Client: The target is a helix-turn-helix domain-containing protein from Alphaproteobacteria, and the starting binder is a nanobody. Residues are numbered straight along each chain.

Target sequence: MGAAARGRSDIQAEYLTPEQVAKLTGFSPKALESRRYKGTGPKCHRIGRRVRYHIDDVRAWIESGGAPR

Starting binder sequence: QVQLQESGGGLVQAGGSLRLSCAASGRTDSIRIVGWFRQAPGKEREFVATIFLSGGTTYYTDSVKGRFTISRDNAKNTVYLQMNSLKPDDTAVYYCAALAPKEDPSSDDPFEFYWGQGTQVTVSS

Predicted complex (target, then binder):
């Protein structure tokens, strides 16, 4: 695993695709989409038609119990 | 580029324990997240556990909660999966995967999964 955090590169926001988040959590992309619609998924950002999740927001969502059930 | 090698698999009796290792080499300081996945014969690869390396946050699929623990040793660039109370249903090839930035930059999708080759776990009843 990474031994040390990179300094200036760690300042930049790191964004994941819905497919990457789904894989890391065992969700299907469609299940993750449903949670986005319901407001029970990680905080997301929309750039045009593309959805992205900041890695910190995915972590926070997991720490909160994967959002309220 | 990131390379991963799993080890620690084997044959174990139901109720037993194994510890899998996922040793990373290459651009290991770029790895952000490591996950364990498994694939039983004739089935799709399924998620087992994830660890976020910057904070140590973990997440598990329901069927392994309380029995499996994902952890890391930063000094050795290694992530572990401690598997206790093993059941025959845990029989599978176990893969580790690391999420890290691509070497070939893409403005739309800067991350890629890098996969190990897998290690067999067989749990006999």
């Amino acid at each position: 695993m990474g031994a040390a955090a990179r300094g200036r590169s760690d300042i930049q926001a790191e964004y994941l695709t819905p497919e990457q988040v789904a894989k890391l959590t065992g969700f299907s992309p469609k299940a993750l989409e449903s949670r986005r619609y319901k407001g029970t998924g990680p905080k997301c950002h929309r750039i045009g038609r593309r959805v992205r999740y900041h890695i910190d927001d995915v972590r926070a969502w997991i720490e909160s119990g994967g959002a309220p059930r | 580029q990131v390379q991963l090698q799993e080890s620690g698999g084997g044959l174990v009796q139901a109720g037993g324990s194994l510890r899998l290792s996922c040793a990373a080499s290459g651009r290991t300081d770029s790895i952000r997240i490591v996950g364990w996945f498994r694939q039983a014969p004739g089935k799709e690869r399924e998620f087992v556990a994830t660890i976020f390396l910057s904070g140590g946050t973990t997440y598990y699929t329901d069927s392994v909660k309380g029995r499996f623990t994902i952890s890391r040793d930063n000094a050795k660039n290694t992530v572990y999966l401690q598997m206790n109370s093993l059941k025959p249903d845990d029989t599978a090839v176990y893969y580790c995967a690391a999420l890290a930035p691509k070497e070939d930059p893409s403005s739309d999708d800067p991350f890629e999964f890098y996969w190990g080759q897998g290690t067999q776990v067989t749990v006999s009843s």

Everything said here about binding, structures and outcomes alike, is computed rather than measured. The first trial puts serine in place of Asp29 in the binder's CDR1 loop. What does Asp29 touch, and how does the mutation fare?

Consultant: Asp29 has no lasting contact with the target. The variant ranks about level with the starting design, which stays the best design so far. Ser29 finds no lasting contact either, so the likely reason is simple: a side chain that meets nothing can lose its charge at little cost.

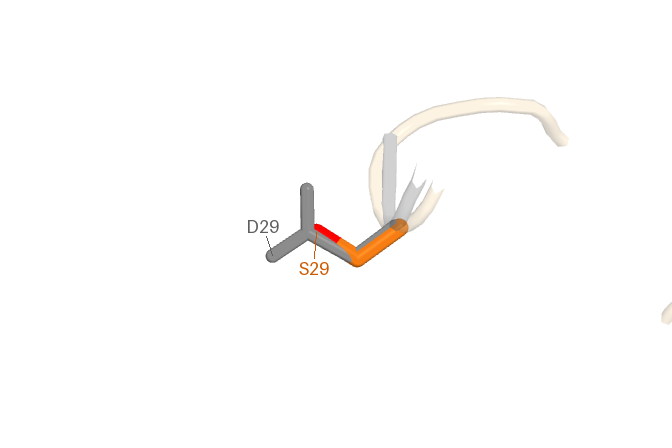
Serine in place of Asp29, with the old side chain gray and the new one orange; no residue of the target, which is blue, is close enough to be drawn. Dashes in these pictures mark polar contacts in a single prediction; the description keeps to bonds found in a majority of the models.

Client: The second trial stays in CDR1, with leucine in place of Ile33. What is at stake there?

Consultant: Ile33 rests against the target's Leu24 and Ile55, a greasy patch. By the score, the mutation makes no real difference, and the starting design is kept. Leu33 touches the same two residues only lightly, while the binder's Phe52 picks up Leu24 and lets go of Val58. Leucine and isoleucine are similar in size and equally oily, which probably explains the tie.

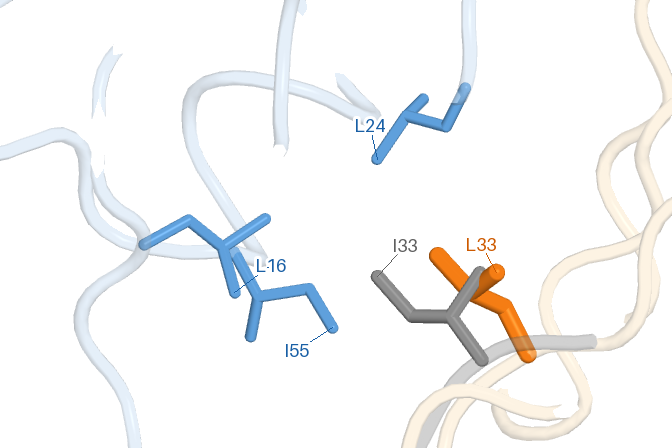
Leucine in place of Ile33, near the target's Leu16, Leu24 and Ile55.

Client: Next is CDR2, with asparagine in place of Thr57. What does the threonine do?

Consultant: It lies against the target's Arg59, Ile62 and Glu63, and hydrogen-bonds to Glu63. The asparagine variant ranks worse, so the starting design still leads. Asn57 hydrogen-bonds to both Arg59 and Glu63 but no longer touches Ile62. Asparagine is more polar than threonine, and the lost contact with oily Ile62 may outweigh the extra hydrogen bond.

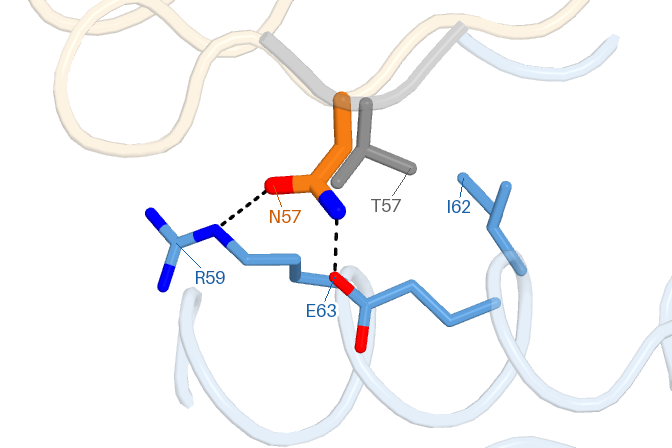
Asparagine in place of Thr57, near the target's Arg59, Ile62 and Glu63.

Client: The fourth trial moves to CDR3: tyrosine in place of Asp108. What does the aspartate contribute?

Consultant: Asp108 forms a salt bridge with the target's Arg50, and its backbone hydrogen-bonds to Arg52. The tyrosine variant is superior by the score and becomes the best design so far. Tyr108 gives up the salt bridge but lies against Arg50, and the backbone bond to Arg52 remains. A plausible reason is that the larger aromatic side chain covers more of the target than the small charged one.

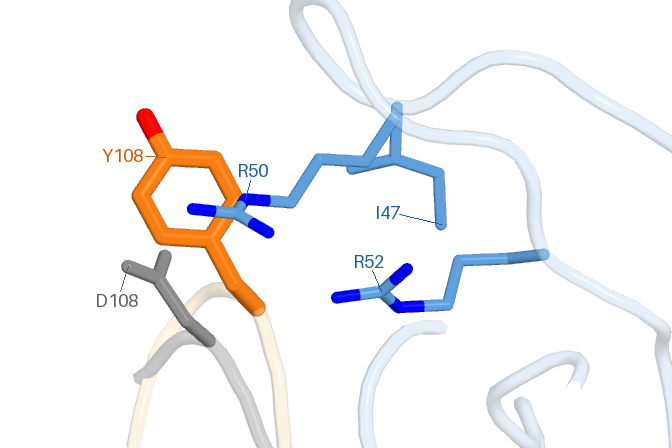
Tyrosine in place of Asp108, near the target's Ile47, Arg50 and Arg52.

Client: With Tyr108 kept, the next trial places tyrosine in place of its neighbor, Asp109. Does that aspartate touch much?

Consultant: Only lightly: the target's Thr17, Gln20 and Arg52 are all at the edge of contact. The outcome is a tie, and the Tyr108 design is carried forward unchanged. Tyr109 grazes Gln12 and little else. Meanwhile the binder's Leu99 loses its contact with Gln20, and Tyr108 loses its backbone bond to Arg52. Added size seems to buy nothing here, perhaps because the new ring finds no firm partner.

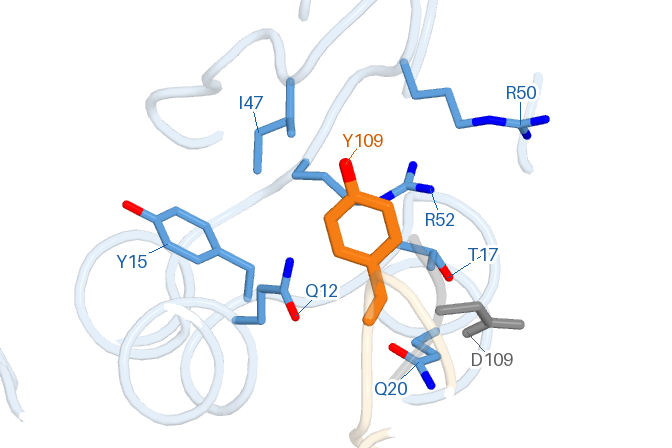
Tyrosine in place of Asp109, with target residues including Gln12, Thr17, Gln20 and Arg52.

Client: The sixth trial returns to CDR2, with arginine in place of Ser54. What surrounds the serine?

Consultant: Ser54 just grazes the target's Arg59. With arginine there, the design ranks better and takes over as the best so far. Arg54 forms a salt bridge with the target's Asp56, though it also sits near the like charge of Arg59. The gain probably reflects the attraction to Asp56 outweighing that repulsion.

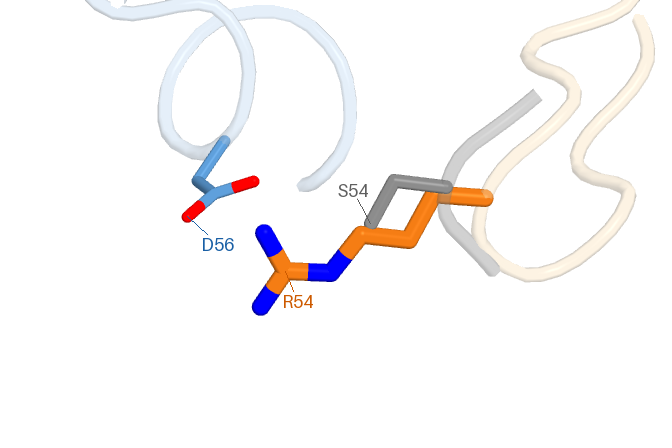
Arginine in place of Ser54, near the target's Asp56.

Client: Serine in place of Asp29 now comes up again, this time in the design carrying Arg54 and Tyr108. Does the new background change the role of Asp29?

Consultant: Asp29 still has no lasting contact with the target. Once more the score barely separates the two designs, and the best design so far stands. Ser29 also touches nothing steadily, although the binder's Pro110 loses its contact with the target's Gln12. The repeat supports the earlier inference that this position lies outside the working interface.

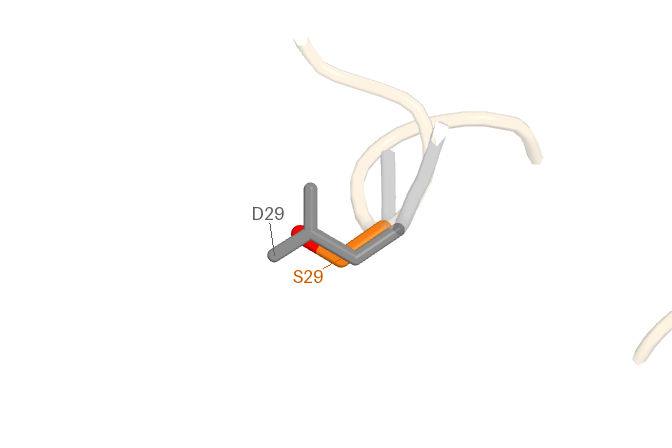
Serine in place of Asp29 in the later design, with no target residue close enough to be drawn.

Client: Trial eight revisits position 57, with tyrosine in place of Thr57. Are the threonine's contacts unchanged?

Consultant: Yes: it touches the target's Arg59, Ile62 and Glu63, with a hydrogen bond to Glu63. The tyrosine variant ranks far worse, and Thr57 is retained. Tyr57 keeps that hydrogen bond and still meets Arg59 and Glu63, but Ile62 is lost, as it was with asparagine. The likely problem is bulk: a large ring may not fit where a small side chain does.

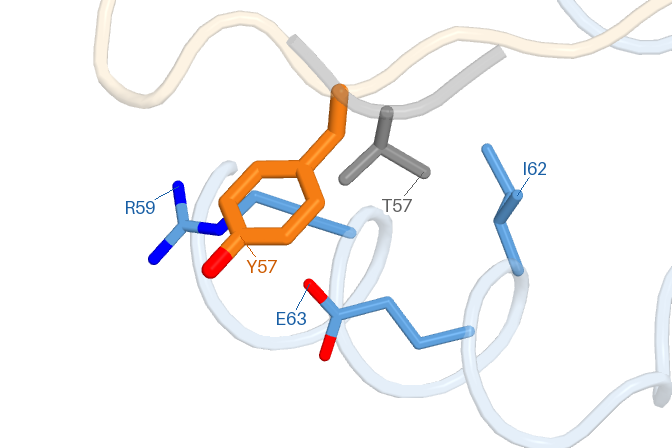
Tyrosine in place of Thr57, near the target's Arg59, Ile62 and Glu63.

Client: The next trial puts isoleucine in place of Glu112 in CDR3. What does the glutamate reach?

Consultant: Just the edge of the target's Gln20. Even so, the mutation is expected to hurt badly: the variant ranks far worse and is set aside. The predicted pose shifts, Ile112 has no lasting contact, and Leu99 comes away from Gln20. So slight a contact doesn't explain so large a drop, and the cause remains open.

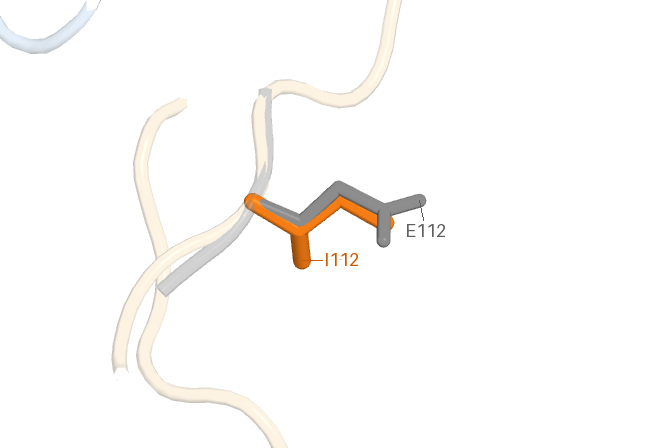
Isoleucine in place of Glu112, with the old binder laid onto the new pose and no target residue close enough to be drawn.

Client: Trial ten places lysine in place of Ser107, also in CDR3. What is the serine's role?

Consultant: Its backbone hydrogen-bonds to the target's Gln12. The lysine variant ranks better and becomes the best design so far. Lys107 lies along Gln12 in place of that bond. Nearby, Tyr108 gains contact with the target's Tyr15, while Pro110 loses Gln12. The longer side chain, with more surface to offer, may account for the gain, though the neighbors' changes blur the picture.

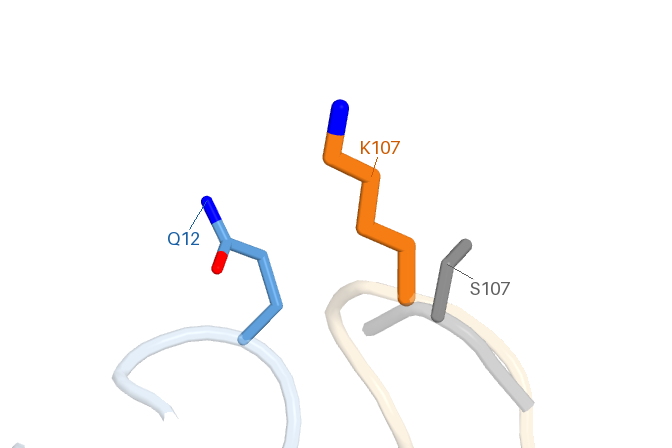
Lysine in place of Ser107, near the target's Gln12.

Client: Position 33 returns in the eleventh trial, now with glutamate in place of Ile33. What does the isoleucine touch in this design?

Consultant: The same oily pair, the target's Leu24 and Ile55. Glutamate is inferior by a wide margin, and Ile33 stays. The prediction no longer settles on a reliable way for the two proteins to dock, so no new contacts can be read. A negative charge facing a greasy patch is the probable cause, in keeping with the tie seen for oily leucine.

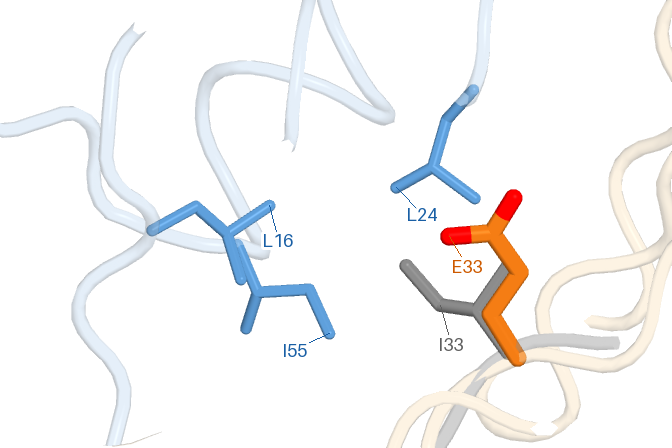
Glutamate in place of Ile33, laid onto the earlier design's pose near the target's Leu16, Leu24 and Ile55.

Client: The following trial has threonine in place of Leu99 in CDR3. What does the leucine hold?

Consultant: It leans on the target's Gln20. The threonine variant ranks worse, and the best design so far is unchanged. Thr99 only brushes Leu16 and Leu24, although the binder's Phe111 gains contact with Ile55. Threonine is smaller and more polar than leucine, so weaker packing is a reasonable explanation.

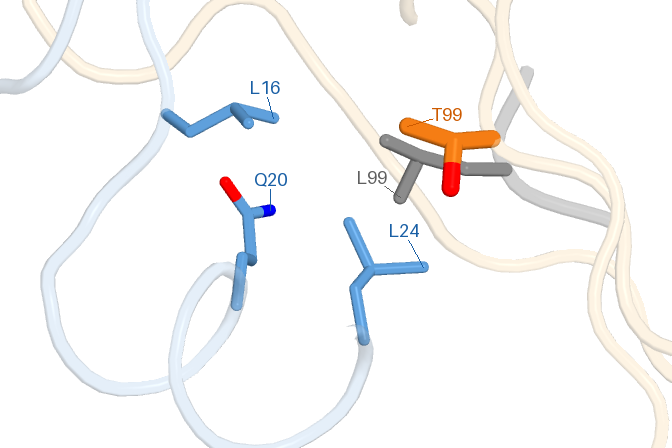
Threonine in place of Leu99, near the target's Leu16, Gln20 and Leu24.

Client: Trial thirteen tests aspartate in place of Tyr108, in the design with Arg54 and Lys107. What does the tyrosine touch by now?

Consultant: It sits against the target's Tyr15 and Ile47, and its backbone hydrogen-bonds to Arg52. Going back to aspartate is expected to hurt: the variant ranks worse, and Tyr108 stays. Asp108 regains the salt bridge with Arg50 and keeps the backbone bond, while Pro110 touches Gln12 again. As in the fourth trial, the broad aromatic side chain seems worth more than the charge pair.

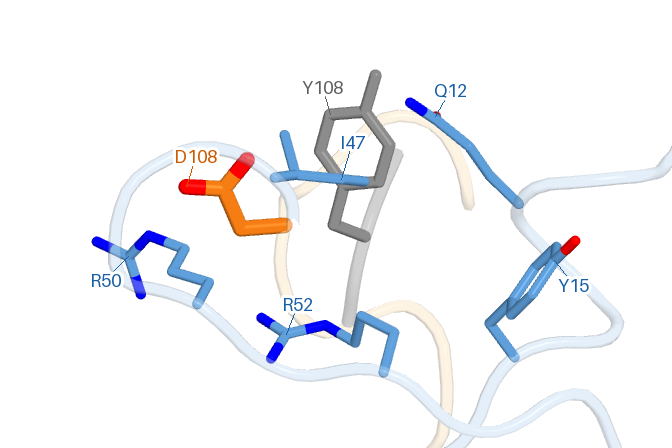
Aspartate in place of Tyr108, with target residues including Tyr15, Ile47, Arg50 and Arg52.

Client: Next comes phenylalanine in place of Tyr59 in CDR2. What would removing the hydroxyl put at risk?

Consultant: Tyr59 lies against the target's Thr25, Ile62 and Ala67, and its side chain hydrogen-bonds to the backbone of Ala67. The two designs rank about equally, and Tyr59 is kept. Phe59 loses the hydrogen bond but holds all three packing contacts, which suggests that the ring matters more than the hydroxyl.

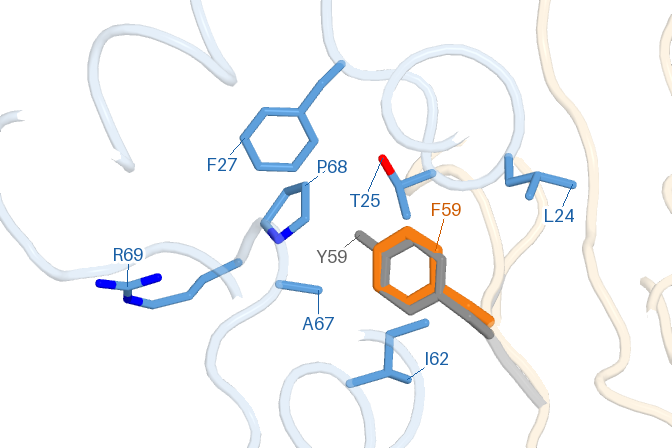
Phenylalanine in place of Tyr59, with target residues including Thr25, Ile62 and Ala67.

Client: The same position then receives aspartate in place of Tyr59. How does that compare?

Consultant: The starting contacts are the same: Thr25, Ile62 and Ala67. This variant ranks far worse and is not carried forward. The predicted pose is a different one, with Asp59 in salt bridges to the target's Arg35 and Lys38. Aspartate brings a charge and no ring, so it probably cannot replace the lost packing.

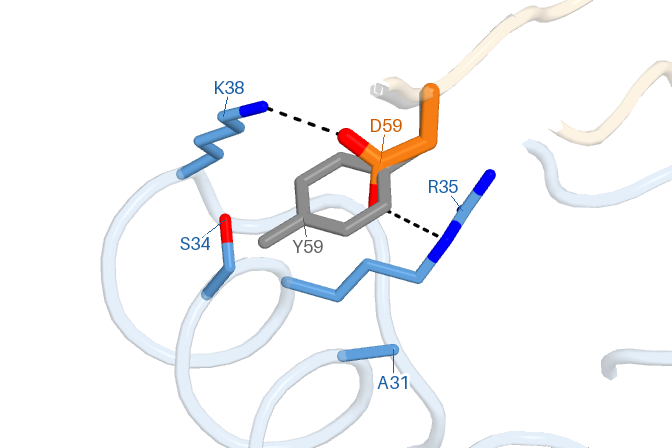
Aspartate in place of Tyr59, with the old binder laid onto the new pose near the target's Arg35 and Lys38.

Client: Trial sixteen is valine in place of Thr57. What changes chemically?

Consultant: The threonine touches the target's Arg59, Ile62 and Glu63 and hydrogen-bonds to Glu63; valine is similar in size but cannot make that bond. The score shows no clear difference, and Thr57 remains. Val57 keeps all three packing contacts. Small size and contact with Ile62 therefore seem to matter more here than the hydrogen bond.

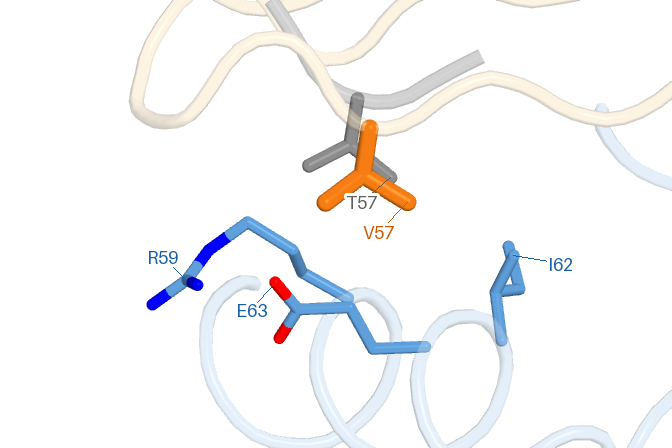
Valine in place of Thr57, near the target's Arg59, Ile62 and Glu63.

Client: Trial seventeen puts tyrosine in place of Phe113 in CDR3. What does the phenylalanine cover?

Consultant: The target's Gln20, Lys23 and Leu24. Adding a hydroxyl makes the design rank worse, so Phe113 stays. Tyr113 keeps Gln20 and Lys23 but loses Leu24. Thr50 and Phe52 gain Leu24, while Ile33 loses it, Thr57 loses Ile62 and Tyr108 loses Tyr15. The extra polar group probably suits oily Leu24 poorly.

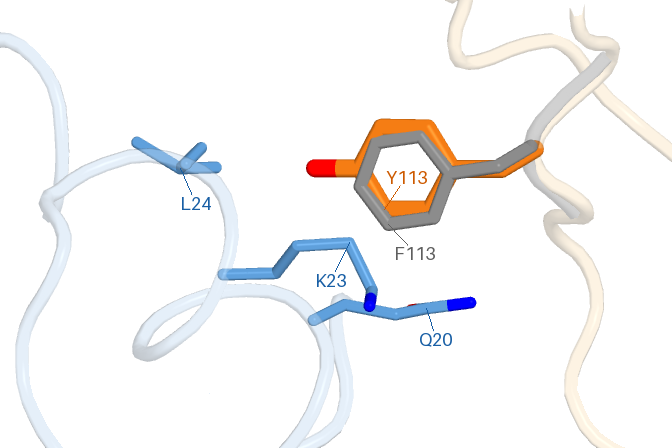
Tyrosine in place of Phe113, near the target's Gln20, Lys23 and Leu24.

Client: Trial eighteen places tyrosine in place of Lys107. What does the lysine do in the current best?

Consultant: It lies along the target's Gln12. Tyrosine ranks about the same, so Lys107 is kept. Tyr107 rests on Ala13 and Tyr15 instead. Since a neutral ring does as well as lysine, the positive charge is probably not essential; a sizeable side chain may be enough.

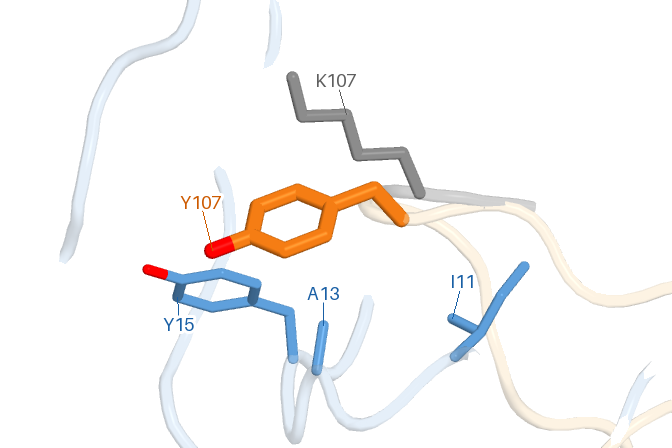
Tyrosine in place of Lys107, with the old binder laid onto the new pose near the target's Ile11, Ala13 and Tyr15.

Client: Which design finishes as the best, and what does this target want from a binder?

Consultant: The best overall carries Arg54, Lys107 and Tyr108, and is predicted to be far better than the start.

Final binder sequence: QVQLQESGGGLVQAGGSLRLSCAASGRTDSIRIVGWFRQAPGKEREFVATIFLRGGTTYYTDSVKGRFTISRDNAKNTVYLQMNSLKPDDTAVYYCAALAPKEDPSKYDPFEFYWGQGTQVTVSS

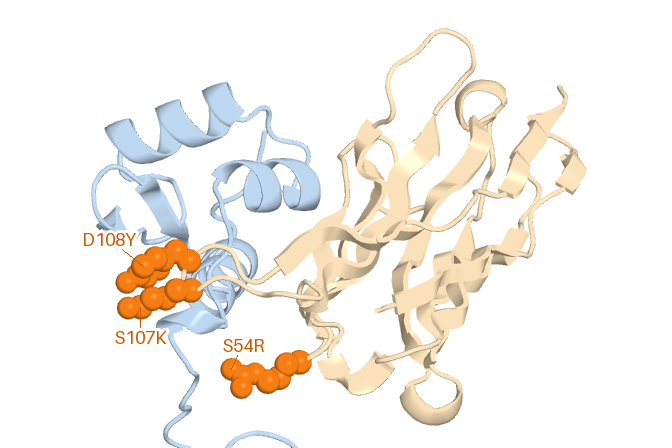
The whole final complex, with the target pale blue, the binder pale orange and the side chains that differ from the start shown as orange spheres.

The predictions favor an oily, well-fitted core. Position 33 wants an oily side chain against the target's Leu24 and Ile55, and a negative charge there should be avoided. Position 113 favors phenylalanine over tyrosine beside Leu24, and position 99 favors leucine over threonine. Position 59 wants an aromatic ring, with or without its hydroxyl, and not aspartate. Position 57 wants a small side chain that keeps touching Ile62; asparagine and tyrosine both lose that contact.

Around this core, arginine at 54 can pair with the target's Asp56. At 108, tyrosine outranks aspartate in both directions tested, despite the salt bridge to Arg50. At 107, lysine outranks serine and tyrosine matches lysine, so size is the likelier need, though that reading is tentative. Positions 29 and 109 show little effect from the mutations tried. Glu112 is best left alone, or at least not swapped for isoleucine, even though its contacts do not say why.